Researcher: The target is a thioredoxin-dependent peroxiredoxin from Bacillota, possibly one domain of it: MLEEGMKAPDFTLPDKDGNAVRLSDYLGKKVVLYCYPKDNTPGCSRQAAAFAHYYWEFCDQGVIIIGLSKDSEASHRKFAEKYDLPFMLLSDSEHKTLEDYGVWQKKKSGGKVVRTTFLIDEKGNLEKIWRKVKPDQNAGEILSYLKQ

The starting binder is a nanobody, numbered sequentially along its chain: QVQLVESGGGSVQAGGSLRLSCAASGRTDSIYWMAWFRQAPGKERENVAVIGGKSGFTYYAESVKGRFTISRDNAKNTVYLQMNSLKPEDTAVYYCAAVARPGGLPITPNSYDYWGQGTQVTVSS

Co-folded model of the target and the binder:
Amino acid sequence: MLEEGMKAPDFTLPDKDGNAVRLSDYLGKKVVLYCYPKDNTPGCSRQAAAFAHYYWEFCDQGVIIIGLSKDSEASHRKFAEKYDLPFMLLSDSEHKTLEDYGVWQKKKSGGKVVRTTFLIDEKGNLEKIWRKVKPDQNAGEILSYLKQ
Amino acid sequence: QVQLVESGGGSVQAGGSLRLSCAASGRTDSIYWMAWFRQAPGKERENVAVIGGKSGFTYYAESVKGRFTISRDNAKNTVYLQMNSLKPEDTAVYYCAAVARPGGLPITPNSYDYWGQGTQVTVSS
């Protein structure tokens, strides 16, 4: 189980357009990595919309927003277009990165992402973890933490 | 693959107005963020305003809020910066910038792939 203070596991995953995105390329900036179960479900749509609503405030804090799910690149492209999402969505179709982050919960029919958000500091370490988050409250929680 | 051409710069007295235009050509269908940056002599290039997304999200640097308005005309592939209540401190070369994907912070110059040549704005006291 990852804990605050540990190094965030590195990854390279495709964005909605197939471009490889590596976490360690963001050293020097804070990253909010929010892990969510599935595109276009009511909770995940509310969470994405909340991050979009606060997007400029995160930018003012120097914070990169990354959404992570096992959904395909094509699914992410449609999701981002539908909700006009200004941030990256990364595809972990084989759930390896979700497992590395300890948010993949095995079920009878495969697995499920436990809705968890990680704040990764400028040195690549886990600064703060929000587990089992309420989707429409999470972006505001993080922003309040960043402004304190 | 994207070309940006600014126009509309010039000299104006403090309190005056100017409207800058940035015409985009080439592979413009992939652009997600467009922005205005400015650079005064001896200073770093700084963000002025950003517009992006399907809905036209806008952002303004604190120093220009309430005085400047960024807008776009998608039919003309053109972004505008309406600058009202100009101050001598607004004197700078103004640059239009564009980028295809929202991978970095849209308020930093390093996140932008395409740049115009710049247009001078001079505000006299």
């Amino acid at each position: 189980m990852l804990e605050e203070g540990m190094k965030a596991p590195d990854f390279t995953l495709p964005d909605k357009d197939g471009n490889a995105v590596r976490l360690s390329d963001y050293l020097g900036k804070k990253v909010v990595l929010y892990c969510y179960p599935k595109d276009n479900t009511p909770g995940c749509s509310r969470q994405a919309a909340a991050f979009a609503h606060y997007y400029w405030e995160f930018c003012d804090q120097g914070v990169i927003i990354i959404g992570l799910s096992k959904d395909s690149e094509a699914s992410h492209r449609k999701f981002a277009e539908k909700y006009d999402l200004p941030f990256m969505l990364l595809s972990d179709s084989e759930h390896k990165t979700l497992e590395d982050y300890g948010v993949w919960q095995k079920k009878k029919s495969g697995g499920k992402v436990v809705r968890t958000t990680f704040l990764i500091d400028e040195k690549g370490n886990l600064e703060k973890i929000w587990r089992k988050v309420k989707p429409d409250q999470n972006a505001g929680e993080i922003l309040s933490y960043l402004k304190q | 693959q994207v070309q940006l051409v600014e126009s509309g710069g010039g000299s104006v007295q403090a309190g005056g107005s100017l409207r800058l235009s940035c015409a985009a050509s080439g592979r413009t269908d992939s652009i997600y963020w467009m922005a205005w940056f400015r650079q005064a002599p001896g200073k770093e290039r700084e963000n002025v305003a950003v517009i992006g997304g399907k809905s036209g999200f806008t952002y303004y640097a604190e120093s220009v809020k309430g005085r400047f308005t960024i807008s776009r005309d998608n039919a003309k592939n053109t972004v505008y910066l309406q600058m009202n209540s100009l101050k001598p401190e607004d004197t700078a070369v103004y640059y239009c910038a564009a980028v295809a994907r929202p991978g970095g912070l849209p308020i930093t110059p390093n996140s932008y792939d395409y740049w115009g040549q710049g247009t001078q704005v001079t505000v006299s006291s």

All structures and outcomes here are computed predictions, not measurements.

What does K54S do, in the binder's CDR2?

Modeller: The modelled interface deteriorates sharply. Lys54 hydrogen-bonds to the backbone of the target's Glu81 and, through its own backbone, to the target's Asp84. With serine, the nanobody cannot be placed reliably. The short side chain probably cannot reach Glu81, and it gives up a positive charge beside acidic residues.

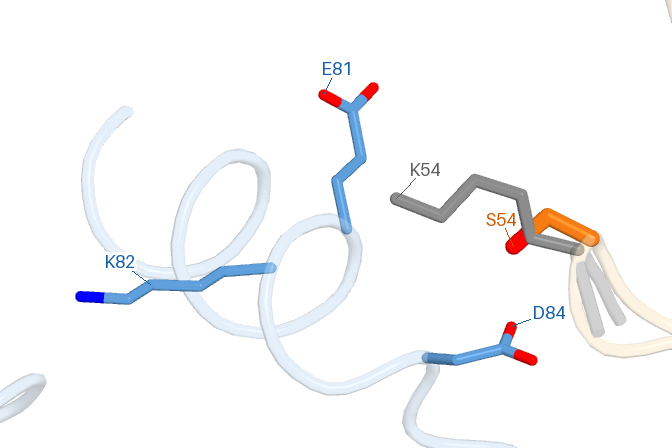
K54S laid onto the parent's pose, with the old side chain in gray, the new one in orange and the target's Glu81, Lys82 and Asp84 in blue. These views use one predicted model apiece and draw its polar contacts as dashes; some don't hold up in repeat predictions, and the text doesn't count them.

Researcher: And S55A, next door?

Modeller: This variant is a better predicted binder and becomes the parent. Ser55 hydrogen-bonds to the target's Asp84 through both side chain and backbone, and alanine keeps only the backbone bond. The binder's Phe57 also loses contact with the target's Trp56. The hydroxyl seems dispensable, but these losses do not explain the gain.

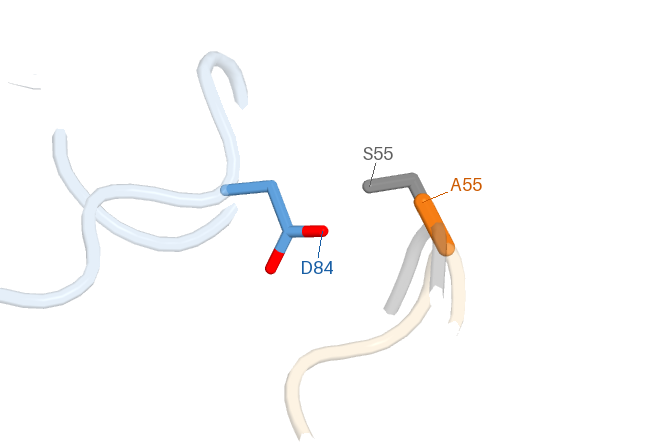
S55A beside the target's Asp84.

Researcher: What about G53Y, also in CDR2?

Modeller: It is a far poorer predicted binder. Gly53 only grazes the target's Asp84, and the tyrosine variant has no dependable docking position. A large ring may crowd the loop or disturb a backbone shape that glycine allows.

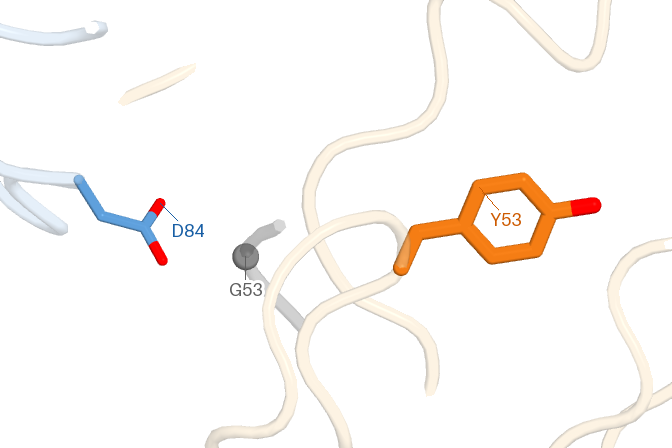
G53Y laid onto the parent's pose, near the target's Asp84.

Researcher: How does Y32N fare in CDR1?

Modeller: The modelled interface deteriorates greatly. Tyr32 hydrogen-bonds to the target's Asp84 and the backbone of Leu85, and rests against Pro86 in the same loop. With asparagine, the binding arrangement is uncertain. It can form hydrogen bonds too, but presumably lacks the reach and ring surface to replace tyrosine.

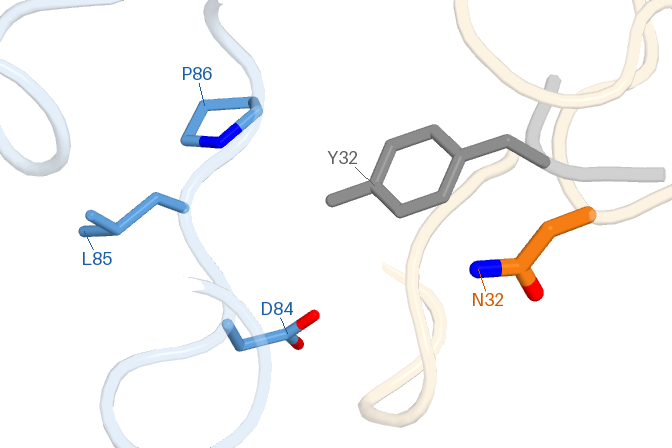
Y32N laid onto the parent's pose, with the target's Asp84, Leu85 and Pro86.

Researcher: What happens with P106V in CDR3?

Modeller: The result is a much poorer predicted binder. Pro106 nestles against Tyr55, Trp56 and Cys59 on a target helix, while valine keeps only Trp56. The binder's Gly103 trades its hydrogen bond to the target's Tyr26 for one to the backbone of Pro86. The binder also gains a salt bridge from Lys54 to the target's Glu81 and a contact from Phe57 to the target's Trp56, without making up the loss. Proline's compact ring probably both fits the helix and shapes CDR3.

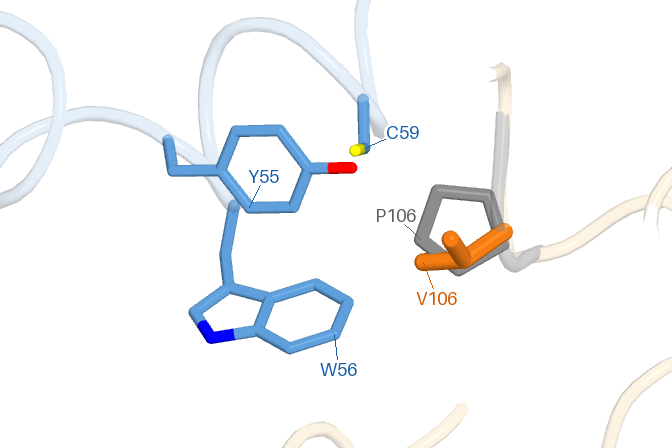
P106V with the target's Tyr55, Trp56 and Cys59.

Researcher: And F57N, back in CDR2?

Modeller: The modelled interface deteriorates severely. Phe57 lies against the target's Asp84, and with asparagine no trustworthy arrangement emerges. The smaller side chain may be too short to cover this part of the surface.

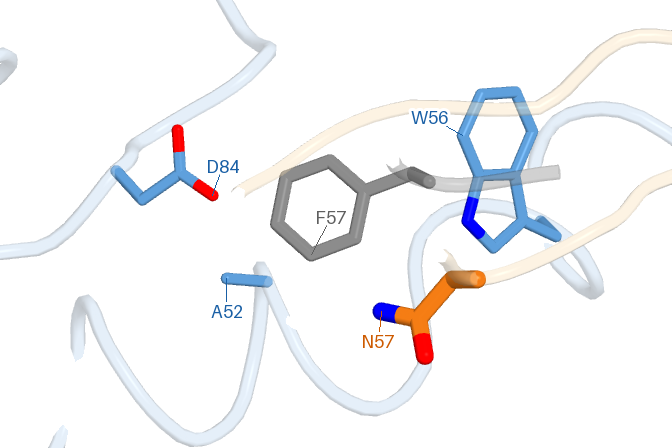
F57N with the target's Ala52, Trp56 and Asp84.

Researcher: What does T58R do in the same loop?

Modeller: It makes a poorer predicted binder. Threonine and arginine alike only brush the target's Trp56, so the added charge finds no partner. The binder's Phe57 regains its contact with that tryptophan, and the contacts leave the decline unexplained.

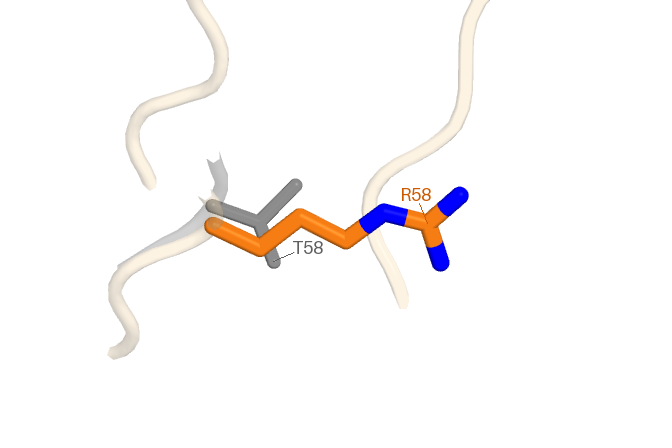
T58R, with no target residue close enough to be drawn.

Researcher: How about G103S in CDR3?

Modeller: Here the modelled interface deteriorates substantially. Serine keeps the backbone hydrogen bond that Gly103 makes to the target's Tyr26, but the binder's neighbouring Pro102 comes away from the target's Pro86. Even a small side chain may be enough to reshape this turn.

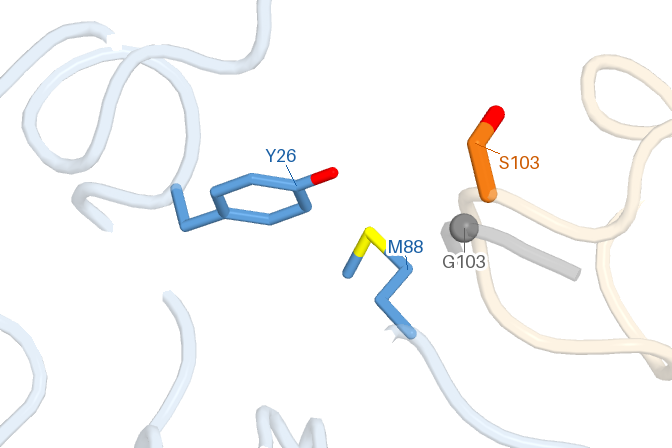
G103S with the target's Tyr26 and Met88.

Researcher: What about an aromatic substitution, P106F?

Modeller: That is a far poorer predicted binder. In place of proline's contacts with the target's Tyr55, Trp56 and Cys59, there is no reliable placement. Valine and phenylalanine are both hydrophobic, so the position seems to depend on proline's particular shape and backbone restraint.

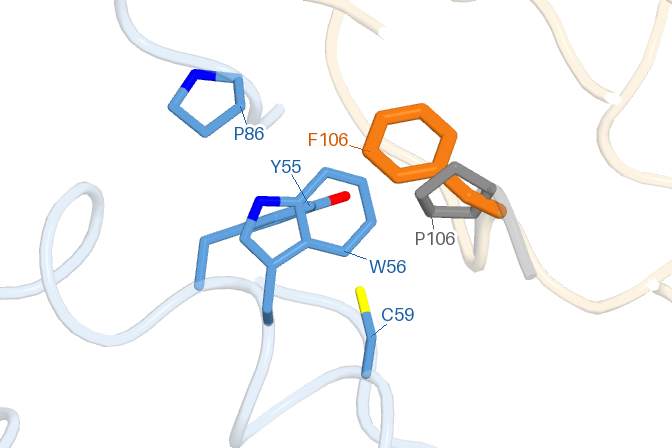
P106F with the target's Tyr55, Trp56, Cys59 and Pro86.

Researcher: And L105Q, just before it?

Modeller: The modelled interface deteriorates heavily. Leu105 sits among the target's Lys29, Cys59, Gly62, Val63 and Ile64, and the glutamine variant has no well-defined binding position. This patch is largely nonpolar, so burying an amide there is probably costly.

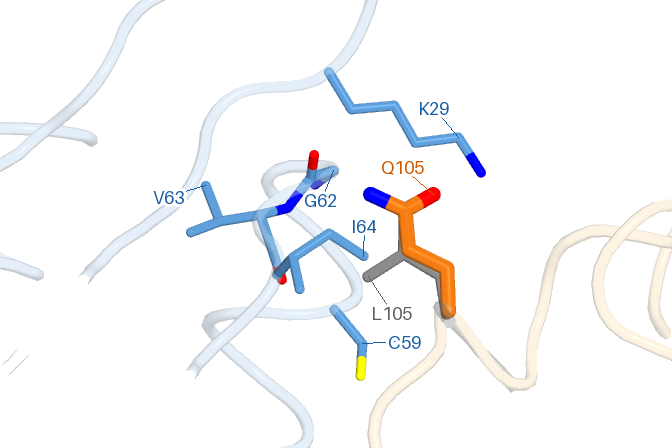
L105Q with the target's Lys29, Cys59, Gly62, Val63 and Ile64.

Researcher: What does Y32E do in CDR1?

Modeller: It gives a much poorer predicted binder. Tyrosine ties together the target's Asp84, Leu85 and Pro86, whereas glutamate leaves the docking uncertain. Its charge may repel Asp84, but neutral asparagine also fares badly, so losing the ring and its hydroxyl is the likelier shared cause.

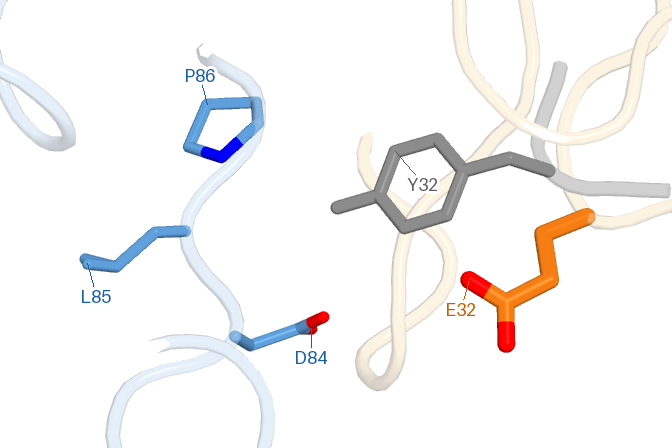
Y32E laid onto the parent's pose, with the target's Asp84, Leu85 and Pro86.

Researcher: How does reversing a CDR3 charge with R101E turn out?

Modeller: The modelled interface deteriorates by a wide margin. In the parent, Arg101 forms a salt bridge with the target's Asp15 and leans on Asn19. Glutamate loses the bridge and only skims Asn19. A shorter, negative side chain is plausibly ill suited to a spot near that aspartate.

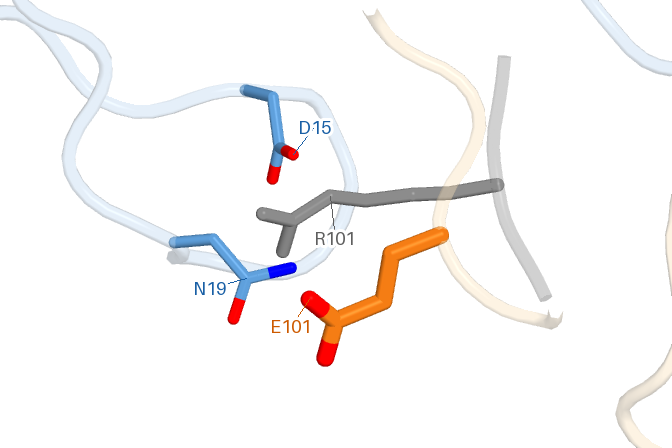
R101E with the target's Asp15 and Asn19.

Researcher: And G104P in that loop?

Modeller: This variant is a far poorer predicted binder. Gly104 has only glancing contact with the target's Tyr55 and Ile64, yet with proline the complex cannot be modelled with any certainty. The turn may need backbone angles that proline forbids, or lack room for its ring.

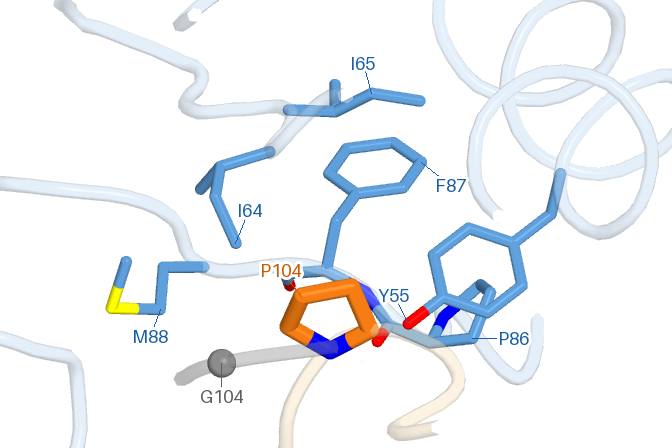
G104P laid onto the parent's pose, with target residues including Tyr55, Ile64 and Pro86.

Researcher: What happens with F57R in CDR2?

Modeller: The modelled interface improves greatly, and this variant becomes the parent. Where Phe57 simply lies against the target's Asp84, arginine hydrogen-bonds to the backbones of the target's Ala52 and Asp84 and rests on its Trp56 and Pro86. It thus spans helix and loop. Given the asparagine result, polarity alone seems insufficient, and the gain probably comes from a long side chain with hydrogen-bond donors at its tip.

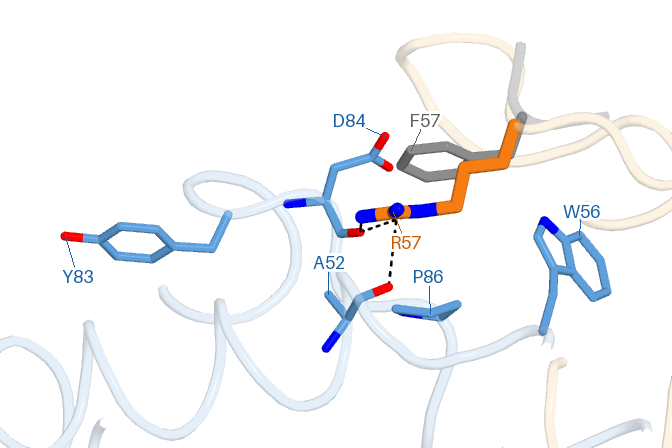
F57R with the target's Ala52, Trp56, Tyr83, Asp84 and Pro86.

Researcher: What about arginine in CDR1, with W33R?

Modeller: That makes a much poorer predicted binder. Trp33 presses against the target's Tyr55, Trp56 and Pro86, and the arginine variant finds no convincing position. A flexible, charged side chain is probably a weak replacement for a broad ring on this hydrophobic surface.

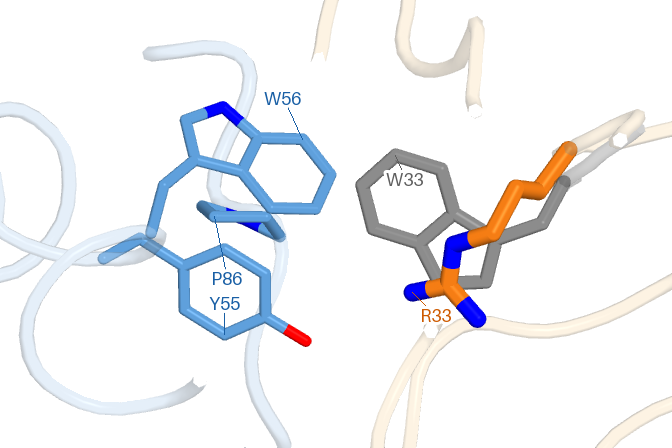
W33R with the target's Tyr55, Trp56 and Pro86.

Researcher: And W33H?

Modeller: Again the modelled interface deteriorates sharply. Histidine hardly reaches the target's Tyr55, Trp56 and Pro86, and the binder's Arg57 loses its contact with that proline. Together with W33R, this suggests that the site needs tryptophan's large nonpolar face, which a smaller, more polar ring cannot supply.

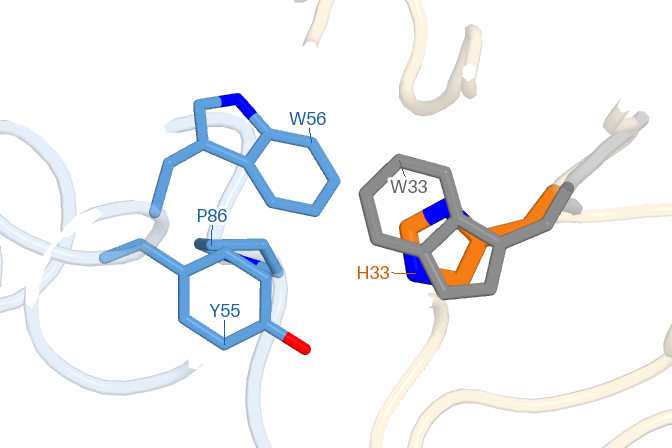
W33H with the target's Tyr55, Trp56 and Pro86.

Researcher: How does P102L fare in CDR3?

Modeller: It is a better predicted binder and takes over as the parent. Pro102 touches the target's Pro86, and leucine keeps that contact while extending to Phe87. The binder's Tyr32 also recovers a hydrogen bond to the target's Asp84 that the preceding parent lacks. The longer nonpolar side chain probably covers this loop more fully.

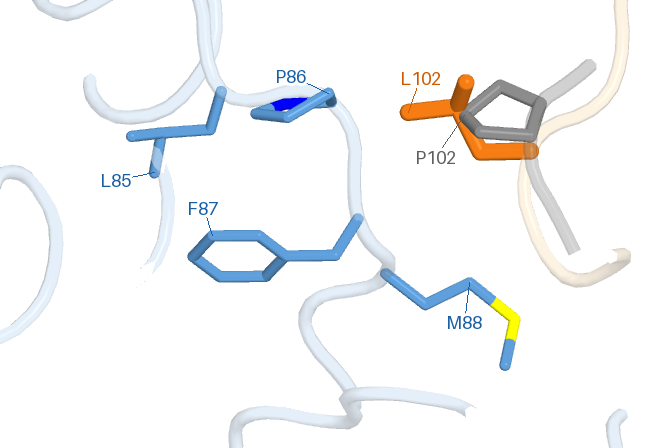
P102L with the target's Leu85, Pro86, Phe87 and Met88.

Researcher: What does I107K do, further along CDR3?

Modeller: The modelled interface deteriorates. Lysine keeps isoleucine's contact with the target's Cys59 and adds a salt bridge to Asp60. However, the binder's Tyr59 loses both its hydrogen bond and its close contact with that aspartate. The new bridge appears to displace a more useful interaction, and the substitution is not kept.

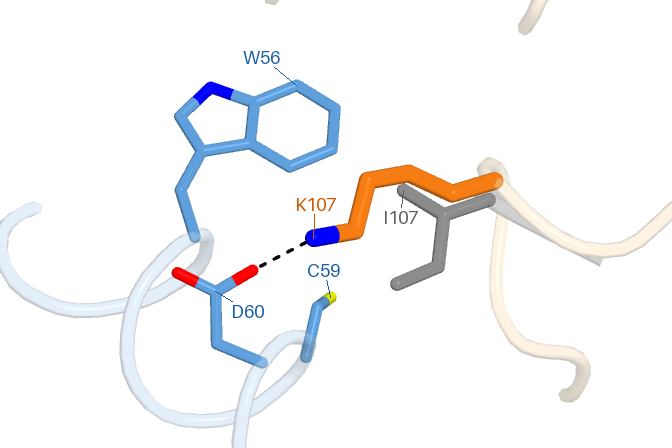
I107K with the target's Trp56, Cys59 and Asp60.

Researcher: Which design is best overall?

Modeller: The one carrying S55A+F57R+P102L. It is a far better predicted binder than the starting nanobody, and its interface is modelled with confidence. In this complex, the binder's Arg57 also forms a salt bridge with the target's Asp84, and the backbone of the binder's Thr58 hydrogen-bonds to the target's Trp56.

Its sequence is: QVQLVESGGGSVQAGGSLRLSCAASGRTDSIYWMAWFRQAPGKERENVAVIGGKAGRTYYAESVKGRFTISRDNAKNTVYLQMNSLKPEDTAVYYCAAVARLGGLPITPNSYDYWGQGTQVTVSS

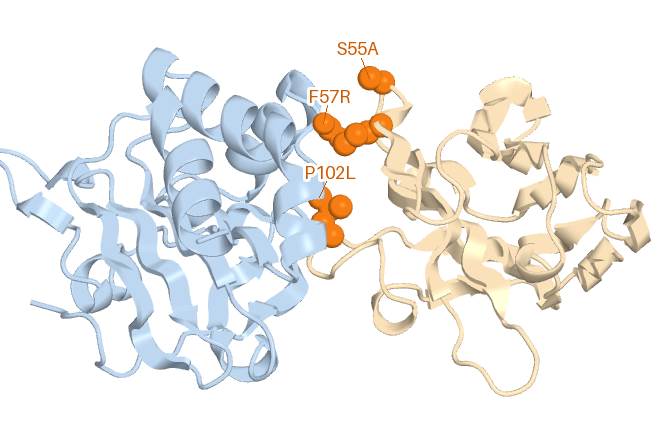
The whole final complex, with the target in pale blue, the binder in pale orange and the side chains that differ from the start as orange spheres.

Researcher: What does this target want from a binder?

Modeller: The predictions favor close nonpolar cover of the target's Tyr55, Trp56, Cys59 and Pro86, supplied by the binder's broad Trp33 and compact Pro106. They also favor leucines on the binder at 105, against the target's patch around Ile64, and at 102, reaching its Phe87.

The target's Asp84 is the polar focus. Around it, the favored binder residues are a hydrogen-bonding tyrosine at 32, a long, positive arginine at 57 and an alanine at 55, where the backbone bond suffices. The binder's Lys54 and Arg101 are worth keeping, although their side-chain bonds to Glu81 and Asp15 on the target are absent from the final model. Its Tyr59 seems best left paired with the target's Asp60.

The predictions argue against replacing the binder's glycines at 53, 103 and 104, putting polar groups on the hydrophobic patches, or placing negative charge near the target's aspartates. Added positive charge is favored selectively: it helps at binder position 57, where it finds partners, but not at 58, where it has none, or at 107, where it appears to compete with an existing contact.